Tuning a minibinder against a bacterial DZANK-type domain-containing protein

The starting design is an 86-residue minibinder that lays a strand, a loop and a helix against its target, a bacterial DZANK-type domain-containing protein.

Target sequence: MLRRICKICGRETSKELSVEGPKFFCKTCKDYPQYVELDMEPHCPQCGDLIEECVKCGTGYFCNRCKRLFSRKDLAWKDKEA

Starting binder: NYVTVLGPWGLLMAEFIKRRVVKDRGRDVPLTFYANGNRYVIFVDLPEGRVTLFLTRDEDGNFKENSDYDVIANKLLAKIARILRQ

A model of the two together, with the target as the first chain:
């Protein structure tokens, strides 16, 4: 799963739709900085289990163990391991 | 005409606003738009399956995506952005 991390502040940027294509806004810097792309996996911040996306319901970071939904910003993100 | 979906904000009940069909790489792609306040739900019916976009419109009128799927081509996202501003 791709995360686009602001090179200035290290926080994840927000994807904006634009007539010129997507833009990546850093809420902290209030600008469109350079960013790095990281391929990471979302984990439950409460129990640590890998979170599966519900593709058919469109989105949602649901932890089956905790039976709760989490926001993307609240997830424990881990690097993919081989 | 309402839809209830589980999104990044939890359950959202959104009202139908418009439906469009656009060309993407020579394919007809139906787009169905719903809104509730500054929150938008867009069904993108690709041949390989439906992708649901969740957007938030900020105070400056920018549409920030809450979805995490990089399966929608940038040109299609640009068409969606144009339709949202109509």
């Amino acid at each position: 799963m791709l995360r686009r991390i602001c090179k200035i502040c290290g926080r994840e940027t927000s994807k904006e739709l634009s007539v010129e294509g997507p833009k990546f806004f850093c809420k902290t810097c209030k600008d469109y900085p350079q960013y790095v792309e990281l391929d990471m996996e979302p984990h439950c911040p409460q129990c640590g289990d890998l979170i599966e996306e519900c593709v058919k319901c469109g989105t949602g970071y649901f932890c089956n163990r905790c039976k709760r939904l989490f926001s993307r910003k609240d997830l424990a993100w881990k690097d993919k391991e081989a | 005409n309402y839809v209830t979906v589980l999104g990044p904000w939890g359950l959202l009940m959104a009202e139908f606003i418009k439906r469009r069909v656009v060309k993407d790489r020579g394919r007809d792609v139906p787009l169905t738009f719903y809104a509730n306040g500054n929150r938008y739900v867009i069904f993108v019916d690709l041949p390989e399956g439906r992708v649901t976009l969740f957007l938030t419109r900020d105070e400056d009128g920018n549409f920030k995506e809450n979805s995490d799927y990089d399966v929608i081509a940038n040109k299609l996202l640009a068409k969606i952005a144009r339709i949202l501003r109509q």

Every structure and binding outcome described here is computed, and none has been measured.

Target residues are always labelled as such; all others are the binder's. On the sixth strand, Phe63 and Glu65 pair backbone to backbone with target Leu17 and Lys15. In the following loop, Asp68 forms a salt bridge with target Arg72, and Asp70 with target Arg4 and Lys15. The helix covers target Leu17, Val19 and Pro22.

Problem: In which direction does Asn62Tyr + Ser67Glu push binding?

Solution: Upward, by prediction. Strand residue 62 trades packing against target Glu16 for a backbone hydrogen bond with target Leu17. In the loop, where serine had no steady partner, Glu67 grazes target Glu53 and Tyr61. Neither substitution can be credited alone, and this mutant becomes the current lead.

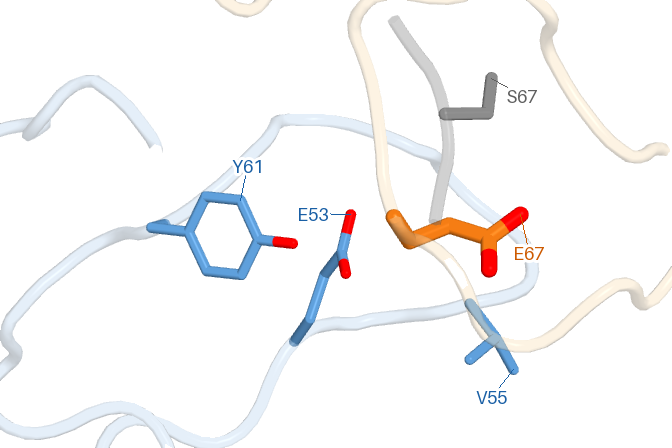
Ser67Glu, with the old side chain gray, the new one orange, and target Glu53, Val55 and Tyr61 blue. Throughout, dashed lines are the polar contacts of just the one model drawn; a bond that most other predictions lack is treated as absent in the text.

Problem: Would you expect Asp68Gln to loosen this binder's hold on the target?

Solution: Yes, the predicted hold loosens greatly. The loop aspartate only skimmed the target, whereas glutamine rests against target Lys15 and Arg72. Meanwhile Ala81 leaves target Val19. Losing a negative charge near basic residues may outweigh the added packing in this setting.

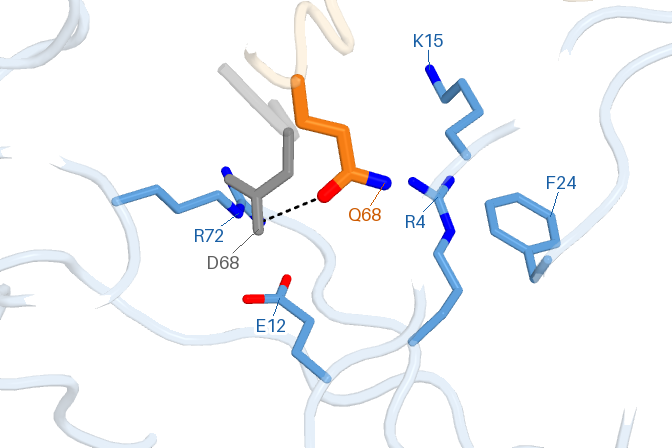
Asp68Gln near target Lys15 and Arg72, with the old binder laid onto the new pose.

Problem: Does Phe63Tyr + Glu67Arg + Ala78Leu leave binding unchanged?

Solution: No, predicted binding drops sharply, and the mutant cannot be placed reliably. In the current lead, Phe63 lies against target Ser14, Glu16, Phe25 and Lys27, while Glu67 and helix residue Ala78 make only glancing contact. Added bulk or the reversed loop charge could be responsible.

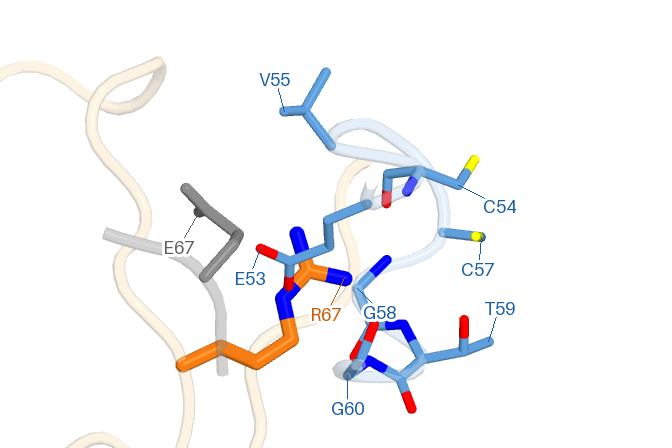
Glu67Arg on the earlier pose, near target Glu53 and Val55.

Problem: In which direction does Asp68Leu + Ala81Asn push binding?

Solution: Steeply downward in the model, with no dependable binding arrangement. Ala81 sat against target Leu17, Ser18 and Val19, a mostly nonpolar patch that may suit a larger, polar asparagine poorly. The loop also loses an acid, so the cause is unresolved.

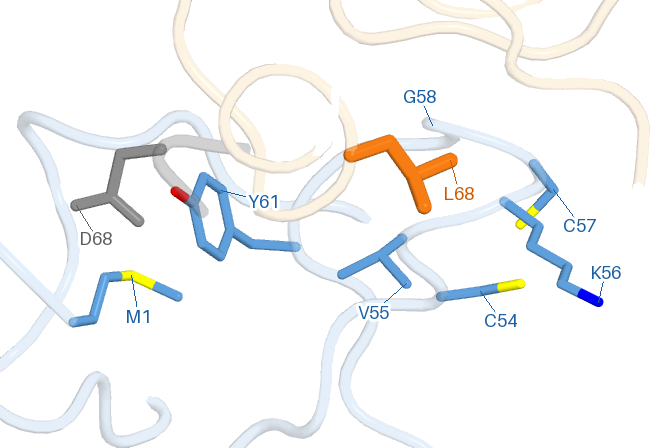
Asp68Leu on the earlier pose, near target Met1, Val55 and Tyr61.

Problem: Would you expect Arg50His + Asp68Asn + Asp70Gln to loosen the hold?

Solution: Yes, the computed hold is far weaker, and no trustworthy complex emerges. Arg50, on the fifth strand, and Asp68 touched the target only lightly, but Asp70 paired with target Arg4 and Lys15. A neutral amide cannot keep those salt bridges, which plausibly contributes.

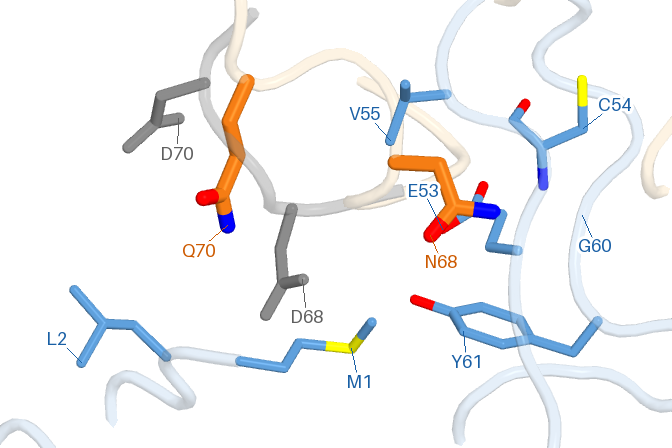
Asp68Asn + Asp70Gln on the earlier pose, near target Met1, Glu53 and Tyr61.

Problem: Does Glu67Asp + Ala78Met + Arg85Lys leave binding unchanged?

Solution: No, modelled binding falls a long way, leaving the binder's position uncertain. Helix residue Arg85 hydrogen-bonded to the backbone of target Leu17, while the other two made marginal contacts. All charges are preserved, so side-chain length and shape probably matter.

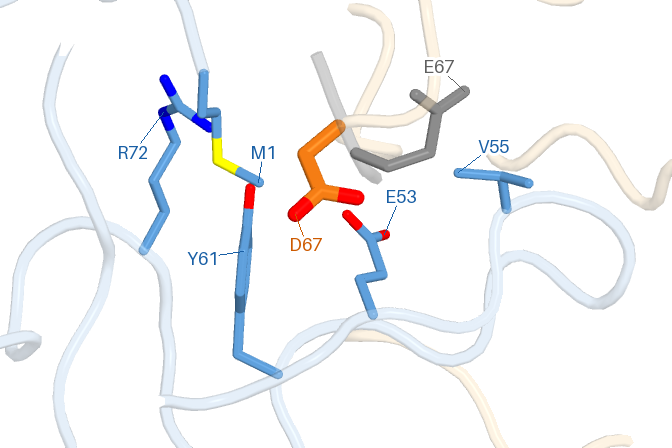
Glu67Asp on the earlier pose, near target Glu53, Tyr61 and Arg72.

Problem: In which direction does Lys64Glu push binding?

Solution: Nowhere; predicted binding stays about level. This strand residue keeps its backbone bond to target Lys15 and replaces a like-charge encounter with a salt bridge to it. The contacts do not explain why this brings no gain, and the substitution is not kept.

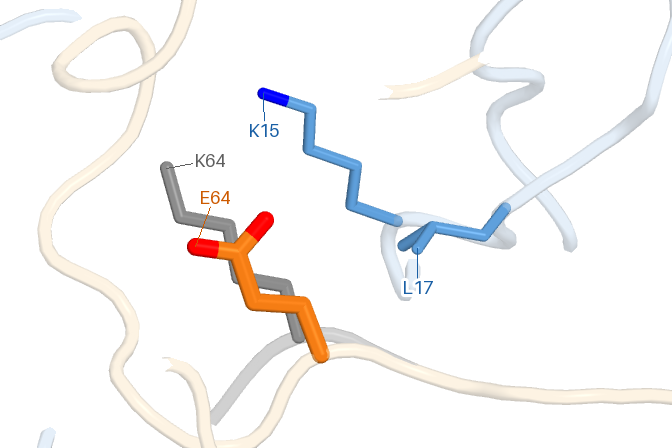
Lys64Glu beside target Lys15 and Leu17.

Problem: Would you expect Leu55Val + Tyr62Arg + Asp68Gln to loosen the hold?

Solution: No, the predicted hold tightens. On the fifth strand, the shorter Val55 nearly lets go of target Leu17. Arg62 gives up tyrosine's backbone bond, lies along target Glu16 and Phe25, and hydrogen-bonds to target Tyr32. Gln68 again meets target Lys15 and Arg72, now also bonding to the backbone of target Thr13. Since Asp68Gln alone was harmful, its companions may change how the loop sits. All three pass into the current lead.

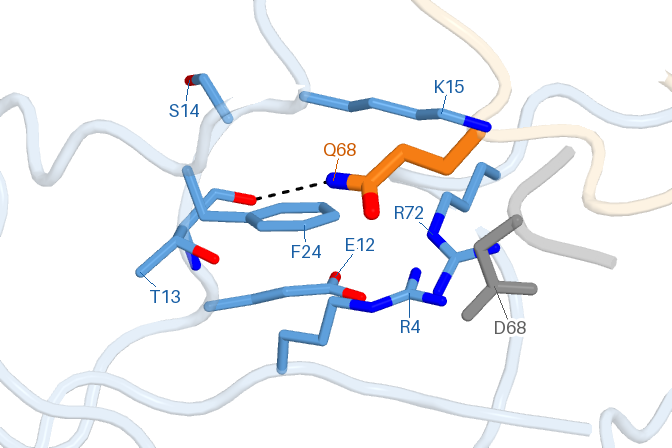
Asp68Gln near target Thr13, Lys15 and Arg72, with the old binder laid onto the new pose.

Problem: Does Phe63Gly + Asn74Ser leave binding unchanged?

Solution: No, computed binding plunges, and the mutant finds no convincing seat. Phe63 paired its backbone with target Leu17, and helix residue Asn74 leaned on target Pro22. Flexible glycine may destabilize the strand, and serine may be too short to reach the proline.

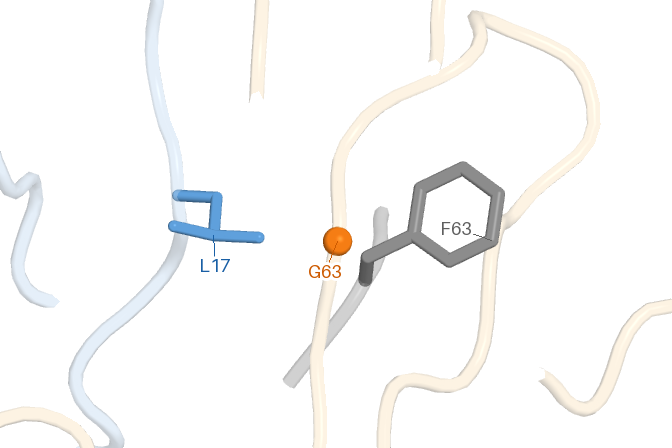
Phe63Gly beside target Leu17.

Problem: In which direction does Leu6Gly + Glu48Asn + Glu65Lys push binding?

Solution: Far downward, by prediction, with no reliable new contacts to inspect. Leu6, on the first strand, touched target Leu69; loop residue Glu48 touched target Lys56; and Glu65 paired with target Lys15. Removing a nonpolar contact and placing lysine beside lysine are both plausible costs.

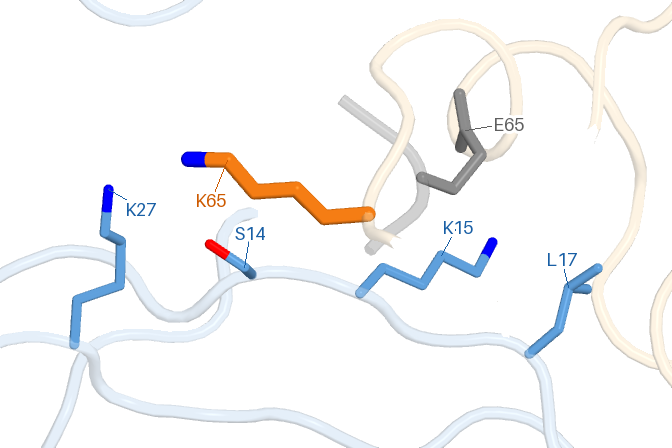
Glu65Lys among target Ser14, Lys15, Leu17 and Lys27.

Problem: Would you expect Leu6Phe + Arg50Glu + Ile80Arg to loosen the hold?

Solution: Yes, the modelled hold loosens severely, and the docking becomes uncertain. Phenylalanine may crowd target Leu69, where leucine fitted. Arginine puts a charge where helix residue Ile80 brushed the nonpolar target Leu17. Neither effect can be separated from the charge reversal near target Lys56.

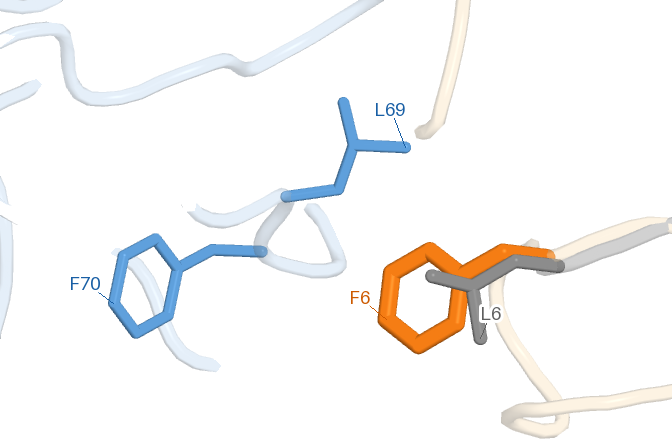
Leu6Phe on the earlier pose, beside target Leu69 and Phe70.

Problem: Does Glu48Gln + Glu65Ser leave binding unchanged?

Solution: No, predicted binding goes down heavily. Gln48 loses touch with target Lys56. Ser65 keeps the backbone bond to target Lys15 but no longer reaches target Leu17, and Glu67 loses its backbone bonds to target Tyr61 and Arg72. Strand pairing alone seems insufficient.

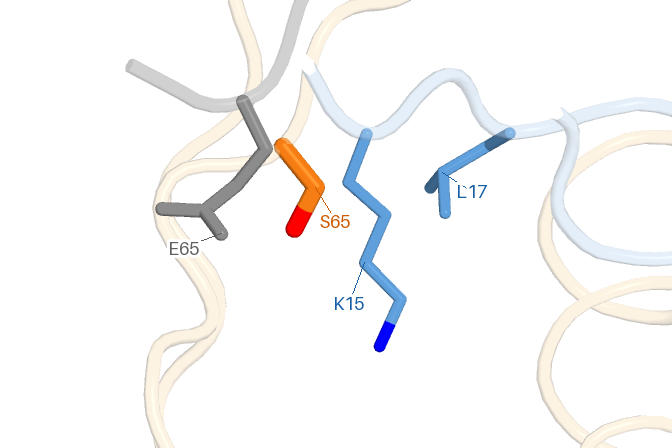
Glu65Ser beside target Lys15 and Leu17.

Problem: In which direction does Arg50Glu + Gln68Gly push binding?

Solution: Downward, as computed. Residue 50 still only grazes target Lys56, despite its now complementary charge. Gly68 gives up the bond to target Thr13 and the packing against target Lys15 and Arg72, and Glu67 again loses its backbone bonds. A less anchored loop is a likely explanation.

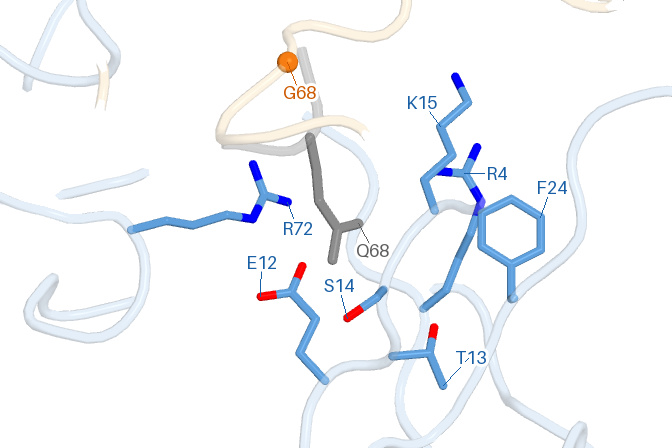
Gln68Gly near target Thr13, Lys15 and Arg72.

Problem: Would you expect Lys64Glu + Tyr69Asn + Ala73Pro to loosen the hold?

Solution: No, the predicted hold is essentially unchanged. In the current lead, Lys64 lies near target Lys27, and glutamate turns that repulsion into a salt bridge. In the loop, Asn69 keeps a backbone bond to target Lys15 but loses tyrosine's packing against target Tyr61. Residue 73 has no steady partner either way. Gains and losses may cancel, and the mutant is set aside.

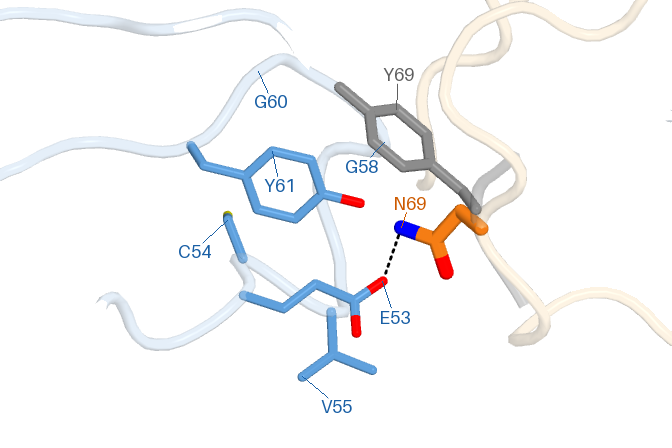
Tyr69Asn near target Glu53, Val55 and Tyr61.

Problem: Does Arg62Asp + Gln68Arg leave binding unchanged?

Solution: No, modelled binding is much weaker. Asp62 loses the bond to target Tyr32 and brings a like charge up to target Glu16. Arg68 leaves glutamine's partners for a salt bridge with target Glu53 and a bond to the backbone of target Val55, while Glu67 loses its backbone bonds. The new contacts apparently cannot repay these losses.

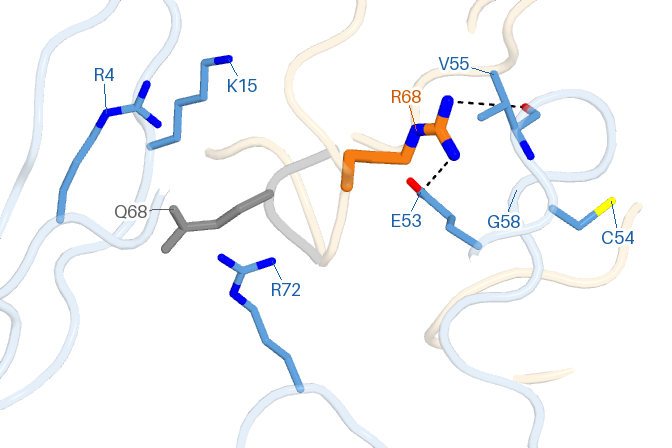
Gln68Arg among target Lys15, Glu53, Val55 and Arg72.

Problem: In which direction does Lys64Glu alone push binding in the current lead?

Solution: Upward, by prediction, and it is kept. Residue 64 still rests on target Ser14, but now attracts target Lys27 instead of repelling it. Pro8 also gains a backbone bond to target Ser71. This substitution was neutral when it faced target Lys15, so its value seems to depend on how the strand sits. Tyr69Asn + Ala73Pro apparently masked the benefit.

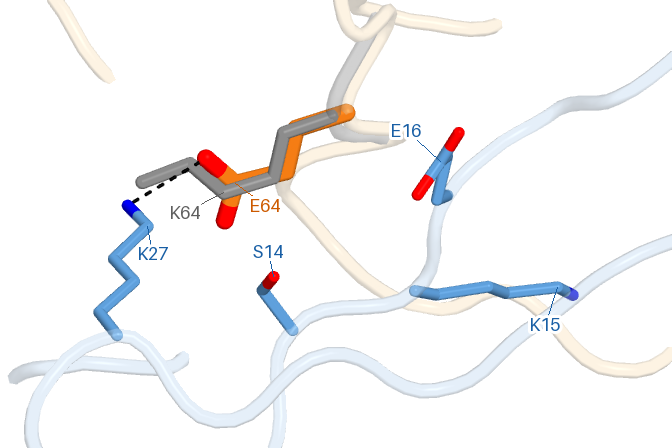
Lys64Glu near target Ser14 and Lys27.

This mutant is the best of the series. It carries Leu55Val + Asn62Arg + Lys64Glu + Ser67Glu + Asp68Gln, has a confidently modelled interface, and is predicted to bind far better than the start.

Final binder: NYVTVLGPWGLLMAEFIKRRVVKDRGRDVPLTFYANGNRYVIFVDLPEGRVTLFVTRDEDGRFEENEQYDVIANKLLAKIARILRQ

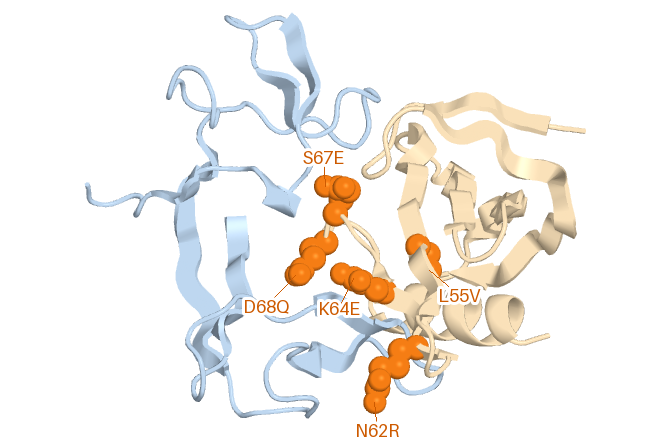
The whole final complex, with the target pale blue, the binder pale orange, and side chains that differ from the start as orange spheres.

The predictions favor a binder strand that pairs with target Leu17 and Lys15 through Phe63 and Glu65. Its charges should complement their neighbours: arginine at 62 near target Glu16, and glutamates at 64 and 65 near target Lys27 and Lys15. Only at 64 is a gain traced to a single substitution.

In the loop, they favor Glu67 against target Tyr61 and Arg72, an aromatic ring at 69, and an acid at 70 for target Arg4 and Lys15. Gln68 is favored only in the company of Val55 and Arg62. Nonpolar Leu6 meets target Leu69, while Leu77 and a small Ala81 cover target Leu17, whose backbone Arg85 bonds to.

Judging mostly from combined substitutions, the predictions disfavor an acid at 62, glycine at 6, 63 or 68, serine or lysine at 65, arginine at 67 or 68, a neutral residue at 70, and polar side chains at 80 or 81.